Side-chain edits in a minibinder against an HTH asnC-type domain-containing protein

The target is an HTH asnC-type domain-containing protein.

Target sequence: MGQILDSTDRKILTQLLKDARQQNTQLAEAVGLSPPPCWKRVSRLEQAGIIRGYTAVLDMEKLGYPEIALIDITLENHAHYPLEGVCEKLAALPEVLEVHITTGDFDCFIKVAISDTGALERFLREKLYMIDGVRGTRTSLSLRRFKDVQSTLI

Starting binder sequence: GVVLLMFHQEKRYAERVARDIRARLGVEASVEATRKDSGSTFYFVYVDADDPNYKSNDVFAFVGNRPPPSQLPR

The two are predicted to dock like this:
């Protein structure tokens, strides 16, 4: 591992987690720098891959997807349906927000945005069931979401 | 109407889920077999959402807490 993050780098990252659209002058002021060294630090964090990019955080409920389904998946014989290949197909589905290969009694876990239970049925029957290699599923609904943003661990 | 909860290749597991829903929650449940073109049979578990005992939170919490088929007693 190369250089570790200093306290000013961590303040920059904390500020960008709150508002990545703020101007460099606002960011510099917030972390106690003048604009040129602030800009250089942000550029270094980007070039180092610590900042992977910038995106919008969307309210899925306002977009018509108020429900989250949490689905554990078991897979068929891995010799015919390699685990990573099945997970890549899962990751390609637009309803799927997360795909994980997991330890334990299931092979993978997915997080799915749905509009209602009818959409859940269509997803299960028309998408998940149609992927060769899926042996079985177990669905939980997220009843209440207390945190659904990127981690604030810095 | 009916609500699809899950599907699985193991008939025993799907039938146990449906029986446990009926016994524990008092909600009508059924299992529908569907055959893929490959010849594999899958078992889809539905509940009757019009059942007066149906509460989606209870049903999905119950299904989500079921042990996997490898851990079910014979």
């Amino acid at each position: 591992m190369g250089q570790i993050l200093d306290s000013t780098d961590r303040k920059i990252l904390t500020q960008l987690l709150k508002d990545a659209r703020q101007q460099n002058t606002q960011l510099a002021e917030a972390v106690g720098l003048s604009p040129p060294p602030c800009w250089k630090r942000v550029s270094r964090l980007e070039q180092a891959g610590i900042i992977r990019g910038y995106t919008a955080v969307l309210d899925m409920e306002k977009l018509g997807y108020p429900e989250i389904a949490l689905i554990d998946i078991t897979l068929e014989n891995h010799a015919h349906y390699p685990l990573e290949g099945v997970c890549e197909k899962l990751a390609a589905l637009p309803e799927v927000l997360e795909v994980h290969i997991t330890t334990g009694d299931f092979d993978c876990f997915i997080k799915v945005a749905i509009s209602d239970t009818g959409a859940l049925e269509r997803f299960l029957r028309e998408k998940l069931y149609m992927i060769d290699g899926v042996r079985g599923t177990r669905t939980s609904l997220s009843l209440r979401r207390f945190k659904d943003v990127q981690s604030t661990l810095i | 109407g009916v609500v699809l909860l899950m599907f699985h290749q193991e008939k025993r597991y799907a039938e146990r889920v449906a029986r446990d829903i009926r016994a524990r929650l008092g909600v009508e449940a059924s299992v529908e077999a569907t055959r893929k073109d490959s010849g594999s049979t899958f078992y889809f578990v539905y509940v009757d959402a019009d059942d007066p005992n149906y509460k989606s939170n209870d049903v999905f919490a119950f299904v989500g807490n079921r042990p996997p088929p490898s851990q079910l007693p014979r």

All structures and binding outcomes here are computational predictions, not experimental measurements.

Step 1. The starting binder is the first template, meaning the best design so far. T34W replaces a threonine in its second strand that grazes target Arg125 and Tyr129. Once the edit is introduced, the predicted interaction is essentially unaltered, so Thr34 stays. The tryptophan lies against Arg125, but binder Glu32 loses its salt bridge to that arginine, and the two changes may cancel.

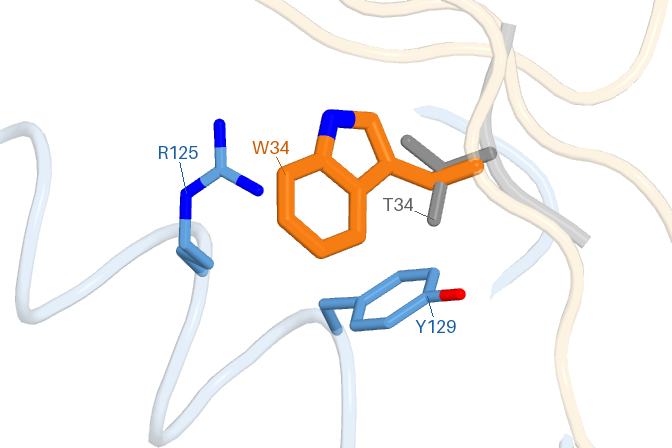
T34W beside target Arg125 and Tyr129, with the old side chain gray, the new one orange and target residues blue. Each close-up shows one of several predicted models, with close polar atoms joined by dashes; only those that persist from model to model count as bonds in the text.

Step 2. K36M removes a second-strand lysine that rests on target Tyr129, hydrogen-bonds to its backbone and forms a salt bridge with target Asp132. Against the template, the edit is predicted to lose heavily on binding. No reliable bound arrangement emerges, perhaps because methionine can replace neither polar interaction.

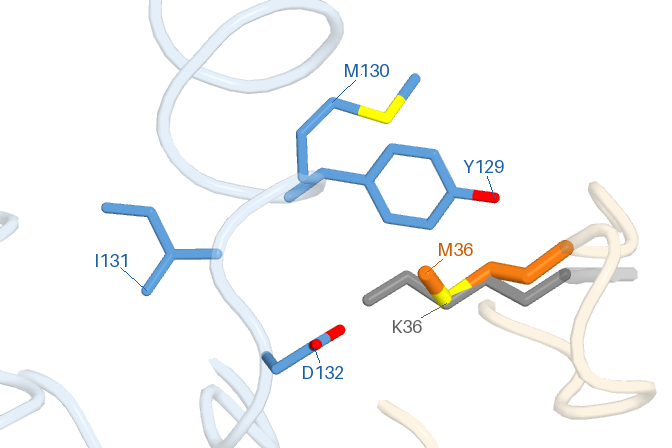
K36M with target Tyr129, Met130, Ile131 and Asp132.

Step 3. The F44L variant alters the template's third strand, where Phe44 lies against target Arg125 and Tyr129. It is predicted to be the weaker binder. Its placement is too uncertain to assign contacts, but leucine plausibly covers these side chains less well than a flat aromatic ring.

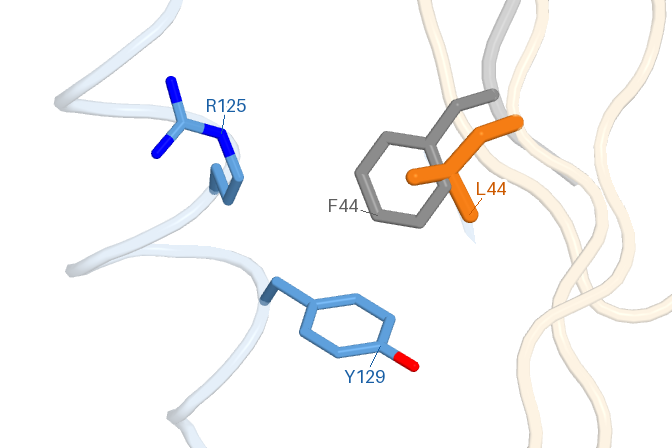
F44L with target Arg125 and Tyr129.

Step 4. S56K replaces a serine in the binder's second helix that has no lasting contact with the target. The edit makes predicted binding much stronger and joins the template. Lys56 forms a salt bridge with target Glu67 and leans on target Leu141, suggesting that both its charge and its long hydrocarbon stem are useful.

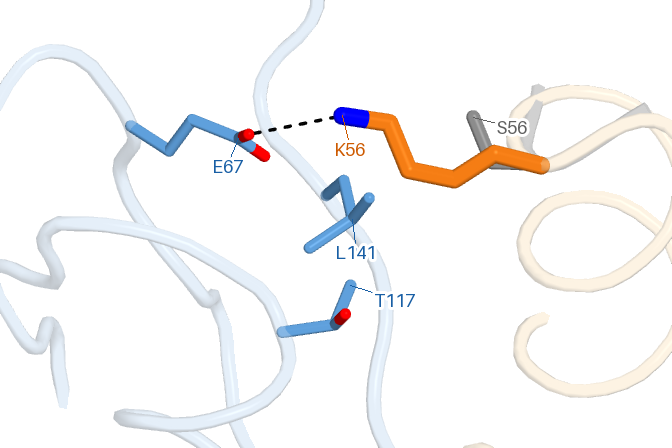
S56K with target Glu67, Thr117 and Leu141.

Step 5. L4P changes a first-strand leucine that sits against Glu121, Leu124 and Arg125 on a target helix. Once proline is introduced, the modelled interaction weakens. Pro4 still touches Glu121 and Leu124 but misses Arg125. Reduced coverage and proline's poor fit in strands probably outweigh the hydrogen bonds gained by binder Lys36 and Tyr46.

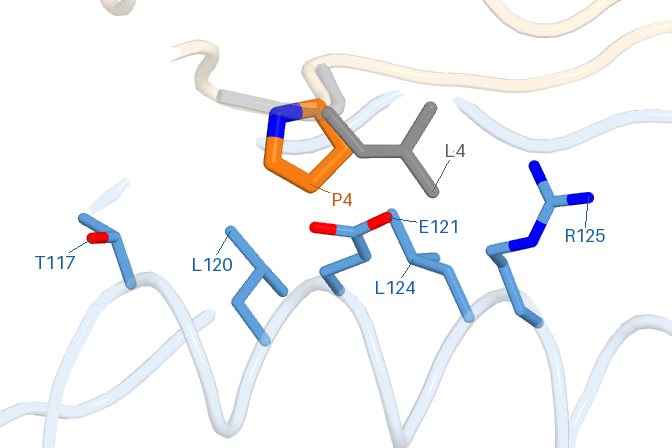
L4P with target Thr117, Leu120, Glu121, Leu124 and Arg125.

Step 6. G64W replaces a second-helix glycine that makes a backbone hydrogen bond to target Arg138. Against the template, the edit is expected to lose on binding. Trp64 rests on Arg138, but the backbone bonds from binder positions 64 and 66 to that arginine disappear. The bulky ring may disturb the local geometry they require.

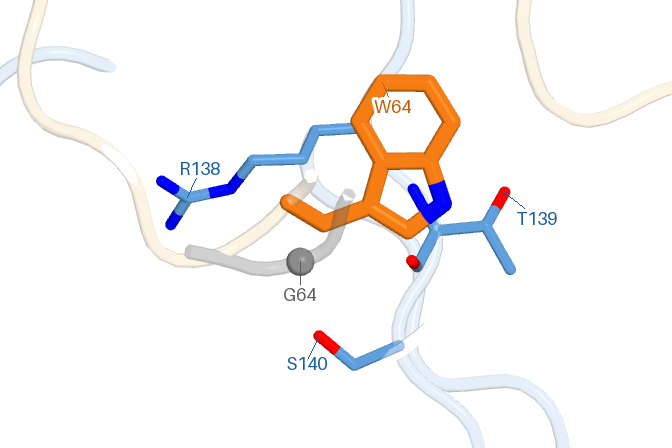
G64W with target Arg138, Thr139 and Ser140.

Step 7. The V2R variant changes a first-strand valine with no consistent target contact. It is predicted to be the stronger binder and becomes the template. Arg2 only brushes target Glu121. Attraction between their opposite charges may help, although so slight a contact does not establish the cause.

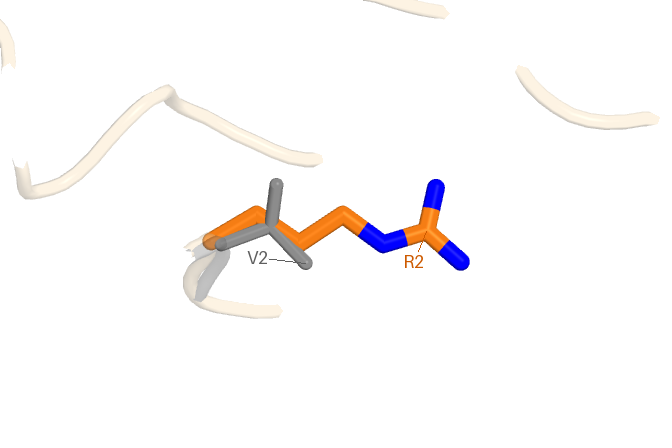
V2R, with no target residue near enough to be drawn.

Step 8. K56M replaces the template lysine that pairs with target Glu67 and now touches target Thr117 as well as Leu141. The edit makes computed binding weaker. Methionine keeps both packing contacts but gives up the salt bridge, which suggests that the charge contributes in its own right.

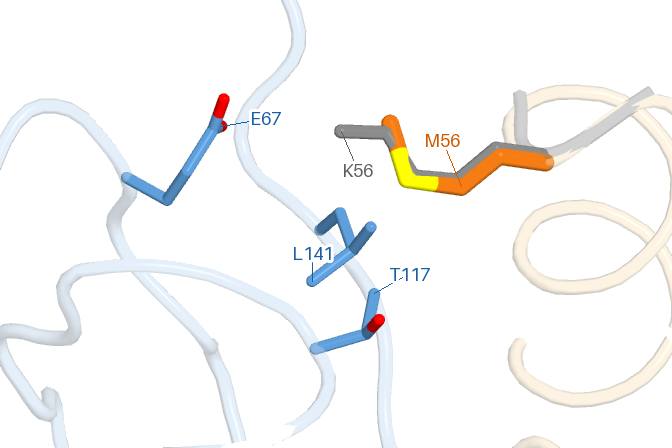
K56M with target Glu67, Thr117 and Leu141.

Step 9. E10R reverses the charge of a binder loop glutamate that lies against target Arg135 and forms a salt bridge with it. With arginine in place, the predicted interaction weakens. Arg10 finds no stable partner, probably because an attractive pair has become two positive charges that avoid each other.

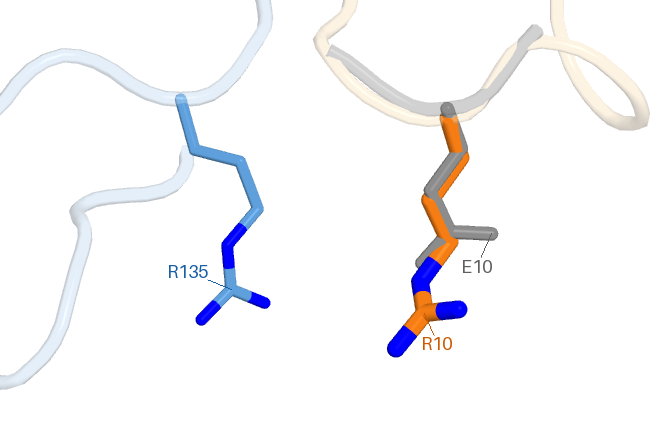
E10R with target Arg135.

Step 10. K56A trims the binder lysine that contacts target Glu67, Thr117 and Leu141 to a methyl group. Against the template, the edit is predicted to lose by a wide margin. Ala56 holds none of these contacts. Since methionine retains the packing at a smaller cost, reach and charge both appear to matter here.

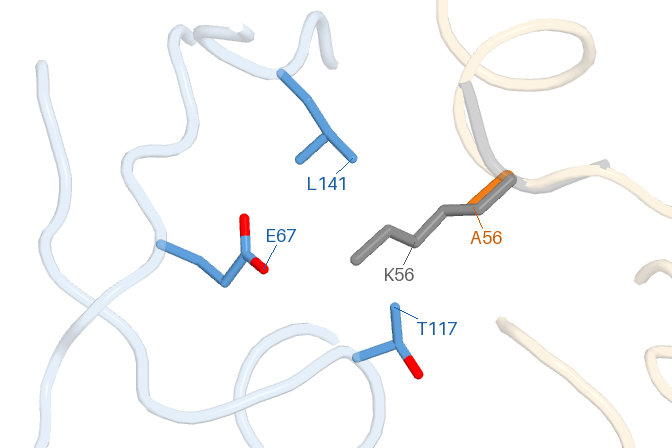
K56A with target Glu67, Thr117 and Leu141.

Step 11. The N65Y variant alters a second-helix asparagine that only skims target Arg138. It is modelled as the weaker binder. Tyr65 makes no lasting target contact, and elsewhere binder Glu10 stops resting against target Arg135. These small changes leave the result largely unexplained.

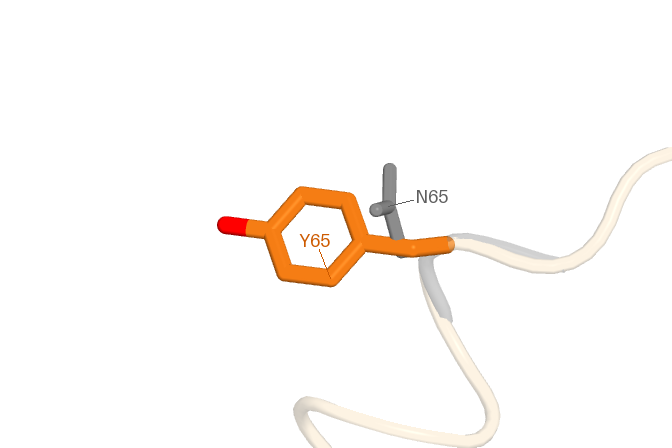
N65Y, with no target residue close enough to show.

Step 12. E32D shortens the second-strand glutamate that forms a salt bridge with target Arg125. The edit makes predicted binding weaker. Asp32 keeps the negative charge but no longer engages the target, so losing one methylene group probably puts the arginine out of reach.

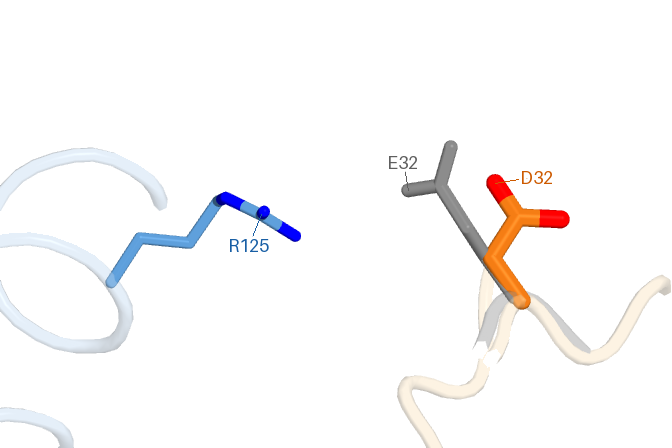
E32D with target Arg125.

Step 13. F7Y adds a hydroxyl to first-strand Phe7, which nestles among target Leu124, Leu128, Tyr129, Val134, Gly136 and Thr137 and pairs backbone to backbone with Thr137. Once the edit is introduced, the computed interaction weakens. Tyr7 keeps that pairing and gains a hydrogen bond to the Tyr129 backbone, but loses touch with both leucines and Gly136. Accommodating the polar hydroxyl seems to cost the ring its hydrophobic fit.

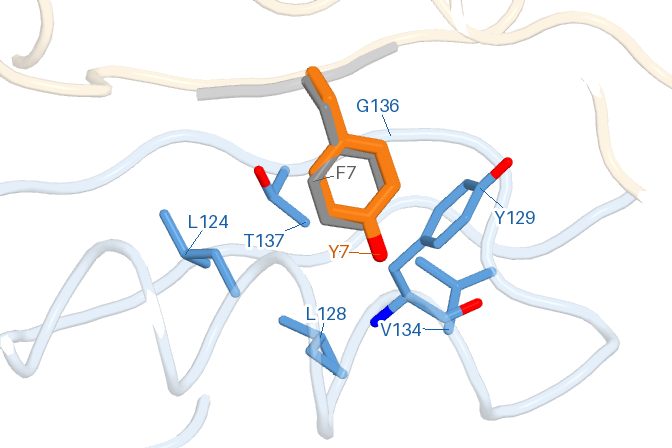
F7Y with target Leu124, Leu128, Tyr129, Val134, Gly136 and Thr137.

Step 14. R66Y replaces a binder loop arginine that makes a backbone hydrogen bond to target Arg138. Against the template, the edit is predicted to win on binding, and it is carried forward. Tyr66 keeps the bond, while binder Thr34 and Gln71 gain packing against target Tyr129 and Asp105, respectively. Removing a positive charge near Arg138 may help, but the ring itself makes no contact that explains the gain.

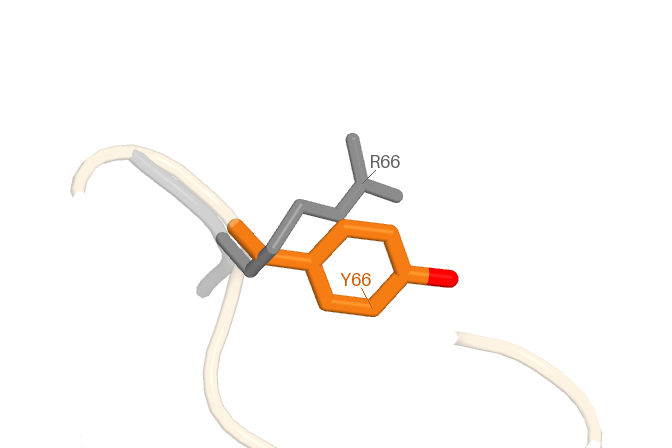
R66Y, with no target residue near enough to be drawn.

Step 15. The L4R variant replaces the template leucine lying against target Glu121, Leu124 and Arg125. It is predicted to be by far the weaker binder. Arg4 forms a salt bridge with Glu121 but brings a positive charge close to Arg125, which loses its bridge to binder Glu32. Binder positions 4 and 7 also lose contact with Leu124. Repulsion and lost hydrophobic packing likely outweigh the new ion pair.

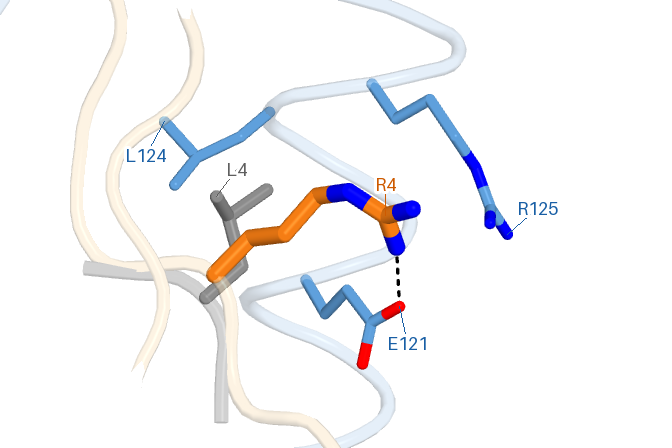
L4R with target Glu121, Leu124 and Arg125.

Step 16. F44D puts a small acidic side chain in place of the binder ring covering target Arg125 and Tyr129. The edit makes modelled binding weaker. Asp44 forms a salt bridge with Arg125 and a hydrogen bond with Tyr129, but binder Glu32 and Lys36 lose their salt bridges. Together with F44L, this suggests that the aromatic ring matters, perhaps partly by positioning its neighbours.

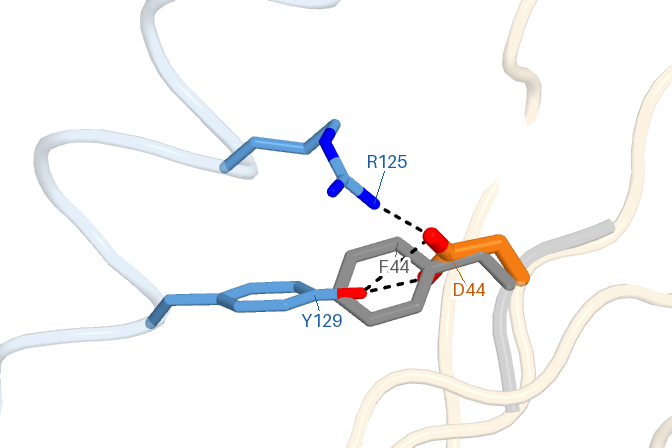
F44D with target Arg125 and Tyr129.

Step 17. L5W enlarges a first-strand leucine that makes a backbone hydrogen bond to target Thr139. Once tryptophan is introduced, the predicted interaction weakens sharply. Trp5 loses that bond and merely grazes target Leu124 and Thr139, while binder Tyr46 loses a hydrogen bond to target Glu121. The large ring may push the strand out of position.

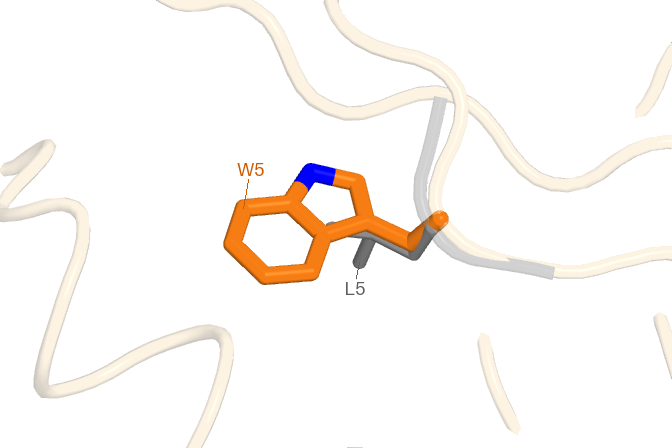
L5W, with no target residue close enough to show.

The best design carries V2R, S56K and R66Y, and it is predicted to bind much more strongly than the starting binder.

Final binder sequence: GRVLLMFHQEKRYAERVARDIRARLGVEASVEATRKDSGSTFYFVYVDADDPNYKKNDVFAFVGNYPPPSQLPR

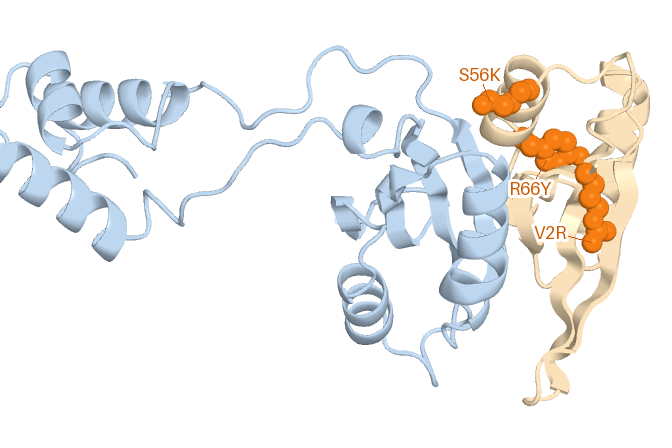
The final complex, with the target pale blue, the binder pale orange and the side chains changed by V2R, S56K and R66Y as orange spheres.

For this target, the predictions favor a binder whose first strand and following loop hydrogen-bond along target Arg135, Thr137 and Thr139. On that strand they favor phenylalanine at position 7 for the hydrophobic pocket and leucines at positions 4 and 5. Binder Phe42 and Phe44 supply aromatic surfaces against target Tyr129, and binder Phe60 covers target Leu120 and Leu141, although of these three only Phe44 is probed by an edit.

Around this core, the predictions favor long side chains of complementary charge: binder Glu10 and Glu32 for target Arg135 and Arg125, and binder Lys36 and Lys56 for target Asp132 and Glu67. Arginine at binder position 2 and tyrosine at 66 are also preferred, for less certain reasons. The predictions argue against shortening, neutralizing or reversing the salt-bridging side chains, and against proline or arginine at 4, a hydroxyl on the ring at 7, loss of the ring at 44, or bulky aromatics at 5, 64 and 65.